Researcher: The target is Arabidopsis thaliana chloroplastic GCN5-related N-acetyltransferase 10 (GNAT10): CASTESLTSLTQNNAAEIELKYLVSQHGWDVRRLNRDDEDEIRRVSLVQAEAFHIPLALFDDFFFMFFQAEVLSALLYKLKNSPPDRYACLVAEQTSETETLSSSSVVGVVDVTAQTESSVLRYFPGVEEYLYVSGLAVSKSQRRKKMASTLLKACDVLCYLWGFKLLALRAYEDDAAARNLYSNAGYSVVETDPLWTSTWIGRKRRVLMSKRFS

The starting minibinder is: DPEARELYWEALELMSEGEFEEALEILDEAIKINPENAKAYLRKGLVLALMGRHDEAVRAFERAVEVAPTDPLAKLALEIAKEALE

Backbone model:
């Protein structure tokens, strides 16, 4: 979240910070922007991101997982440093709690939202010059719940409205029915499926471009 | 080199999203532009190791050590990747 410093400076007192902190609160989940000034939270978020893709551990896999987490952290830091505040956000989910003193270790779900202008998407939406791309939806394995994921996606809608965009886009693997159902239930519609030859000639899994429009 | 730096960033983002096969393609492009970039070889080796392609990971880490012989991460990664083959 490149704009976290600006938002933090605008919401420095506790009451204002609390009111602006949560974009969505539902089903026991609170979703807000990552606090870029909280190093422990940034590390926790990178762990949640890395755990979404790690392979079950063997003794030597611990080193490569830690190496991978370090790379994920580097990517997150780079995006936070180099992205304008209204063109990138890392959204974090934490369980609703009556305890305000909980540390950044309470973060258990994340998603990235990035303003993009890629022709691979825009060619399907005449008159649209840019859109918000949703990526990196990850839920801690100890908190794998569909309601957390849907709440994160709802927060993407809120950002889309707040930033004045008309289009959200994402990609899901064609064979991942659970993900596609999740996105469909969140209001996303299929726009395009990768050509058949991607899977048969190149060996890549086919993806589905999905979008959600706002008037 | 600005072009290689852009590819390197793209590969890092793909890695962080779990898109390992696309990341390998981008890393190979970055390596063609700048074959002395130890970090590109390290990331390639890491992705290959995470995918279970350990013989290829060893070769990538060997290139990283050749390019940056004093990098303790490259040396350690190579040692661990070789043990995974055994």

Modeller: However plausible, all structures and binding effects here are predicted, not measured.

Researcher: Is the binder mutant p.Tyr8Ala/p.Leu46Met predicted to improve on the start?

Modeller: No, it is a large step backward. Binder Tyr8 has no stable contact, whereas Leu46, in helix 3, nestles against target Phe64, Phe67 and Phe68. The mutant cannot be placed reliably on the target. Disturbed packing at position 46 is the likelier cause, though neither mutation is isolated.

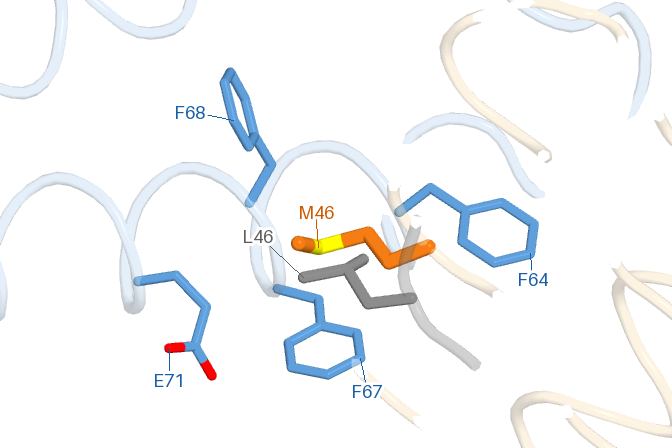
Binder p.Leu46Met, with the old side chain gray, the new one orange, and target Phe64, Phe67, Phe68 and Glu71 blue. Throughout, dashed lines are the polar contacts of just the one model drawn; the discussion ignores those that don't recur across predictions.

Researcher: What is your verdict on p.Tyr8Ala/p.Ser16Lys: help, hindrance or neither?

Modeller: A predicted help, and it becomes the running best. In binder helix 1, Ser16 touches only target Val72; the longer lysine also reaches Gln49 and Ala75 and forms a salt bridge with Asp112. Binder Glu13 gains one with target Lys79. Ala8 makes no steady contact, so lysine probably drives the gain.

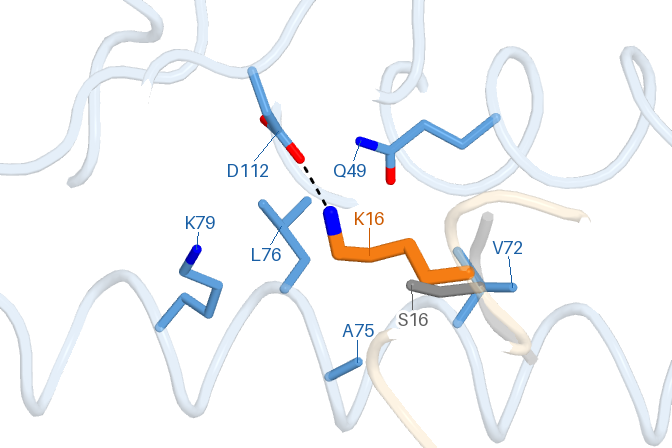
Binder p.Ser16Lys with target Gln49, Val72, Ala75 and Asp112.

Researcher: What would you anticipate from p.Asp28Glu/p.Ala49Met?

Modeller: Essentially no predicted change, so neither is kept. Binder position 28 stays out of contact, and Met49 meets only target Phe64, as alanine does. The extra bulk finds no new partner.

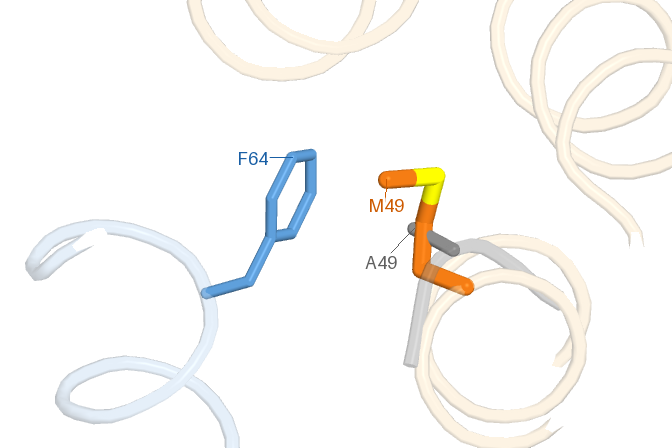
Binder p.Ala49Met with target Phe64.

Researcher: Would p.Lys16Ser/p.Glu17Leu make binding worse or better?

Modeller: Neither, by prediction, and the running best stands. Binder Ser16 loses the bridge to target Asp112, while binder Leu17 trades a hydrogen bond to target Ser135 for packing against Asp112, Ser135 and Gly136. A loss and a gain may cancel.

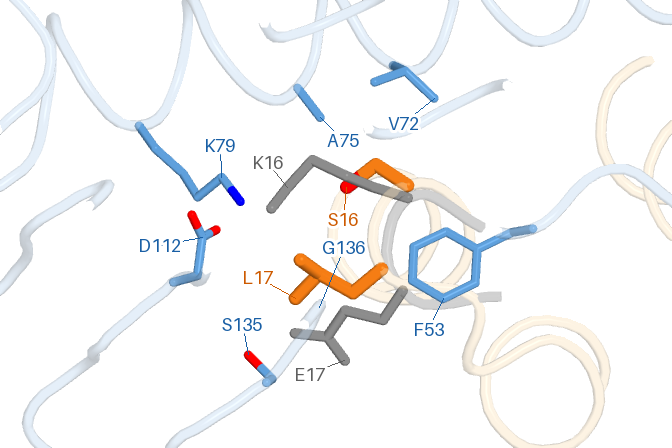
Binder p.Lys16Ser/p.Glu17Leu with target Val72, Asp112, Ser135 and Gly136.

Researcher: Is p.Glu13Leu predicted to improve on the running best?

Modeller: Yes, and it is carried forward. Binder Glu13 pairs with target Lys79 but lies near the similarly negative Asp112. Leucine instead rests against target Ala75 and Lys79, and binder Lys16 gains a hydrogen bond to target Gln49. Better packing and less repulsion seem to outweigh the lost salt bridge.

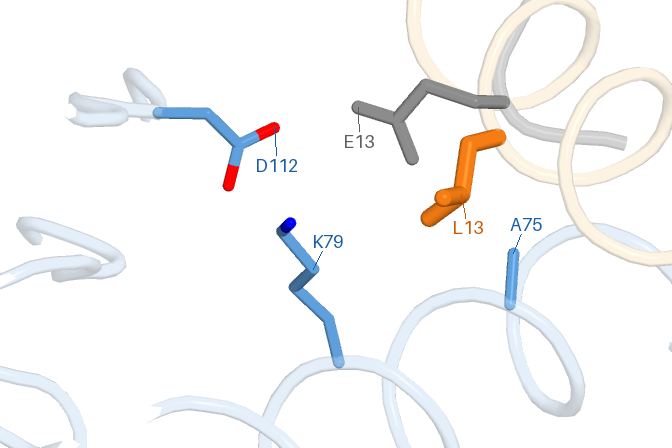
Binder p.Glu13Leu with target Ala75, Lys79 and Asp112.

Researcher: Is p.Leu13Glu/p.Lys16Ser/p.Ile80Phe a help, a hindrance or neither?

Modeller: Neither, as modelled, so it is set aside. Binder Glu13 only grazes target Lys79, and binder Ser16 retains just target Val72. In binder helix 5, Phe80 covers target Phe60, Phe63 and Phe64, like isoleucine. The contacts do not explain why the losses cost so little.

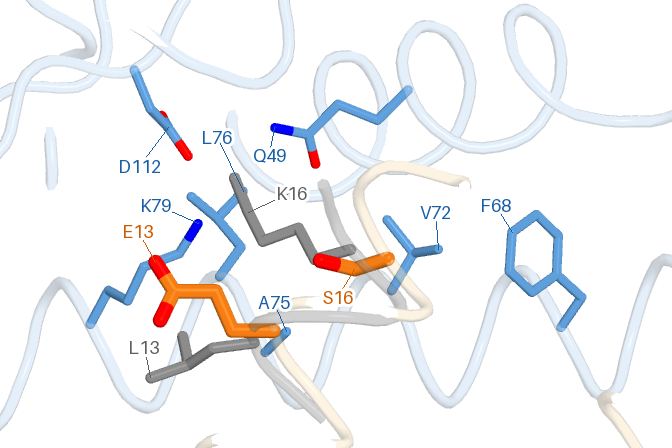
Binder p.Leu13Glu/p.Lys16Ser with target Val72, Ala75, Lys79 and Asp112.

Researcher: What would you expect from p.Leu13Glu/p.Lys16Ser/p.Glu25Trp?

Modeller: Essentially unchanged predicted binding, and nothing is kept. Binder position 13 loses its packing, and 16 again holds only target Val72. Neither glutamate nor tryptophan at binder position 25 engages the target steadily here, so there is no obvious compensation.

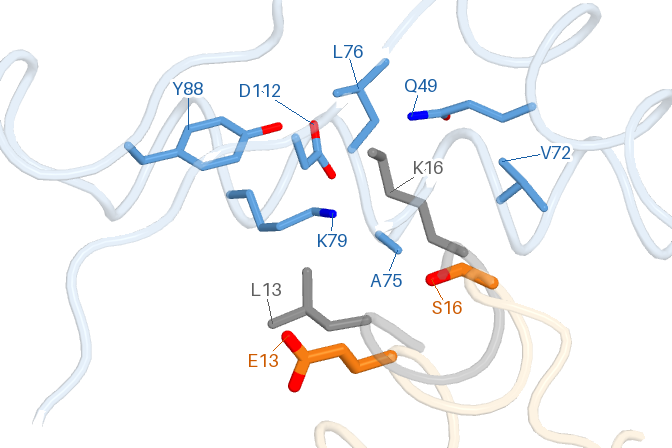
Binder p.Leu13Glu/p.Lys16Ser with target Gln49, Val72, Lys79 and Asp112.

Researcher: Would p.Leu13Glu/p.Lys16Gln bind worse or better?

Modeller: Far worse, by prediction, so it is dropped. Binder Glu13 loses hold of target Ala75 and Lys79, and the uncharged binder Gln16 keeps target Val72 but not the bonds to Gln49 and Asp112. The binder also shifts on the target, which may be why this mutant suffers more than those with serine.

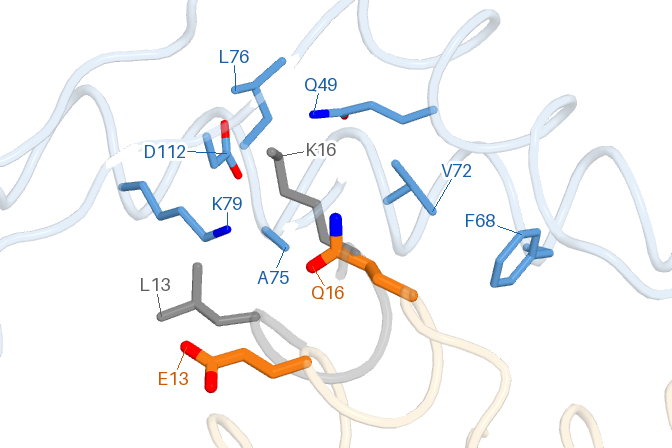
Binder p.Leu13Glu/p.Lys16Gln with target Gln49, Val72, Lys79 and Asp112.

Researcher: Is p.Glu17Arg/p.Ala84Leu/p.Leu85Lys a predicted improvement?

Modeller: Yes, and all three join the running best. Binder Arg17 still lies against target Ser135, without glutamate's hydrogen bond. In binder helix 5, Leu84 reaches target Phe64, which alanine does not, extending the hydrophobic contact. Binder position 85 has no steady partner either way. This mutant alone cannot apportion the credit.

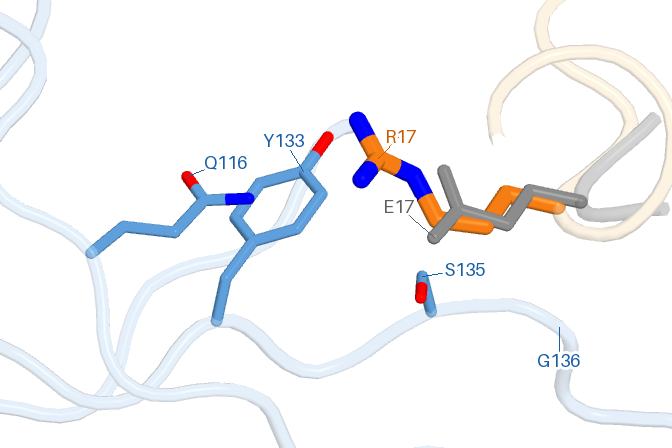
Binder p.Glu17Arg with target Gln116, Tyr133, Ser135 and Gly136.

Researcher: What is your verdict on p.Arg17Glu alone?

Modeller: A predicted hindrance, so arginine stays. Binder Glu17 regains the hydrogen bond to target Ser135 and adds a backbone one to Gly136, so the direct contacts do not explain the decline. Charge might, since an acid here can lie near target Asp112.

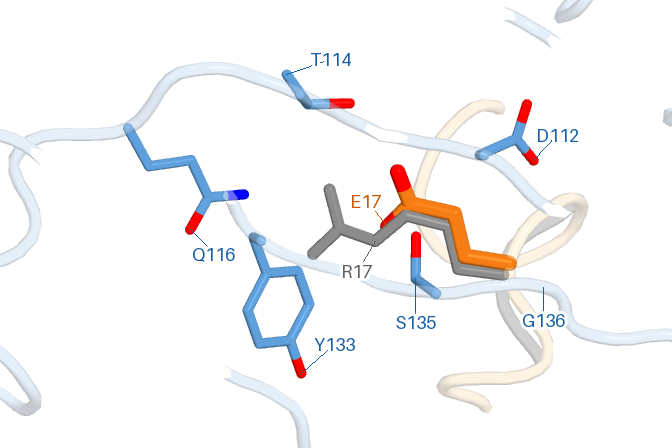
Binder p.Arg17Glu with target Asp112, Ser135 and Gly136.

Researcher: What would you anticipate from p.Arg17Leu/p.Glu22Tyr/p.Leu46Phe?

Modeller: A steep predicted decline, and it is discarded. No trustworthy bound arrangement emerges. Tyrosine removes the charge that pairs binder Glu22 with target Arg204 and Arg207, and binder Phe46 may crowd target Phe64, Phe67 and Phe68. Both mutants replacing binder Leu46 fare badly, suggesting a tight fit, though each carries other mutations.

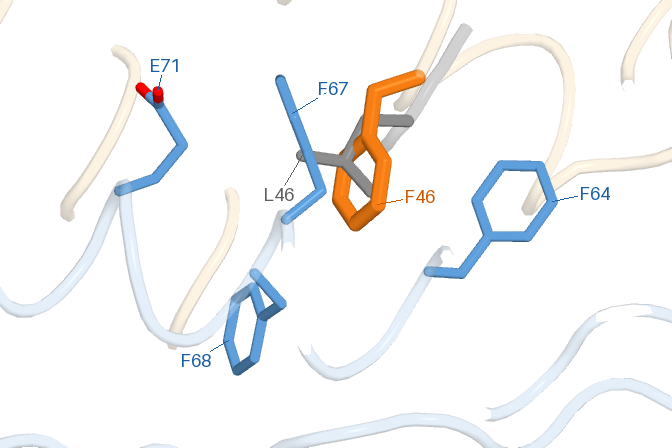
Binder p.Leu46Phe with target Phe64, Phe67, Phe68 and Glu71.

Researcher: Would p.Lys16Ser/p.Lys39Arg make binding worse or better?

Modeller: Worse, as computed, so both lysines remain. Binder position 39, previously unengaged, gains a salt bridge to target Glu71, but binder Ser16 gives up target Gln49, Ala75, Leu76 and Asp112. The new bridge apparently cannot replace that combination of packing and polar bonds.

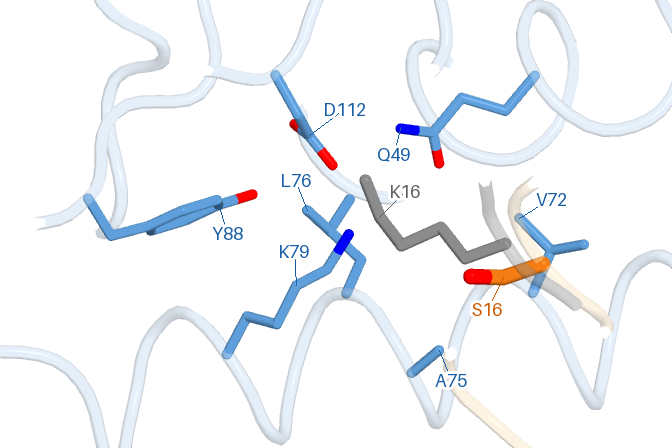
Binder p.Lys16Ser with target Gln49, Val72, Ala75, Leu76 and Asp112.

Researcher: Is p.Arg17Glu/p.Glu21Trp predicted to beat the running best?

Modeller: No, it is roughly equal and is not adopted. In binder helix 2, Glu21 hydrogen-bonds to target Tyr173 and pairs with Arg207; tryptophan instead spreads over target Tyr173, Trp201, Gly203 and Arg204. Binder Glu17 sits close to target Asp112. Since p.Arg17Glu alone is unfavorable, tryptophan probably makes up the difference.

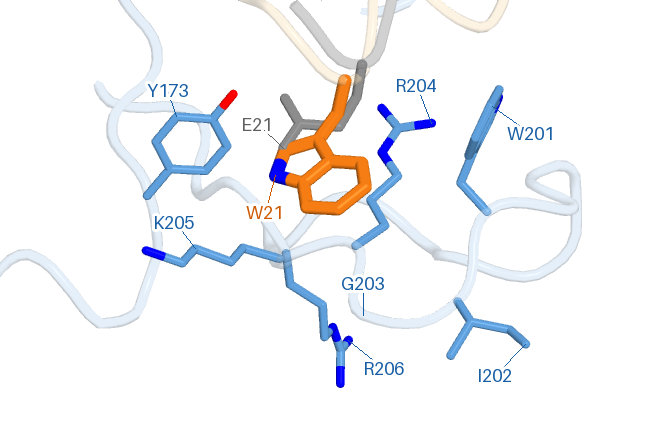
Binder p.Glu21Trp with target Tyr173, Trp201, Gly203 and Arg204.

Researcher: Does p.Leu13Arg/p.Arg17Glu help, hinder or do neither?

Modeller: It is a large predicted hindrance and is dropped. Binder Arg13 loses leucine's contacts with target Ala75, Tyr78 and Lys79, perhaps repelled by that lysine, and binder Lys16 loses its hydrogen bond to target Gln49. Binder Glu17 bonds to target Ser135 but is already unfavorable alone; Arg13 seems to deepen the loss.

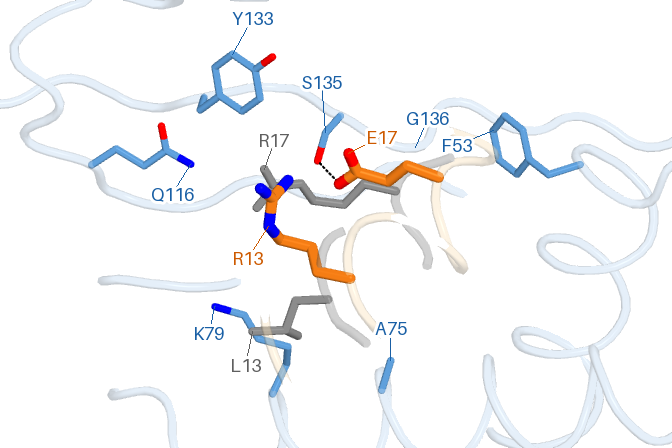
Binder p.Leu13Arg/p.Arg17Glu with target Ala75, Lys79 and Ser135.

Researcher: Which design is best overall?

Modeller: The one carrying p.Tyr8Ala/p.Glu13Leu/p.Ser16Lys/p.Glu17Arg/p.Ala84Leu/p.Leu85Lys, predicted to bind far better than the start, with a confidently modelled interface: DPEARELAWEALLLMKRGEFEEALEILDEAIKINPENAKAYLRKGLVLALMGRHDEAVRAFERAVEVAPTDPLAKLALEIAKELKE

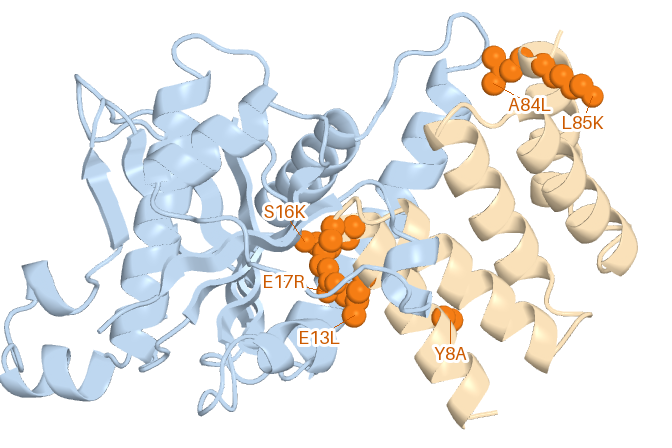
The final complex, with the target pale blue, the binder pale orange and side chains that differ from the start as orange spheres.

Researcher: What does this target want from a binder?

Modeller: The predictions favor hydrophobic cover for target Phe60, Phe63, Phe64, Phe67 and Phe68, supplied by binder residues including Leu46, Leu73, Ile80 and Leu84. In binder helix 1, they favor leucine at 13 against target Ala75 and Lys79, lysine at 16 reaching target Gln49 and Asp112, and arginine over glutamate at 17. Binder glutamates at 21, 22 and 25 complement target Arg204 and Arg207, although tryptophan also appears to suit 21.

They argue against glutamate or arginine at binder position 13 and, less directly, against replacing binder Leu46 or Lys16, though serine at 16 is tolerated in some combinations. Extra bulk that reaches no new partner shows no clear predicted benefit.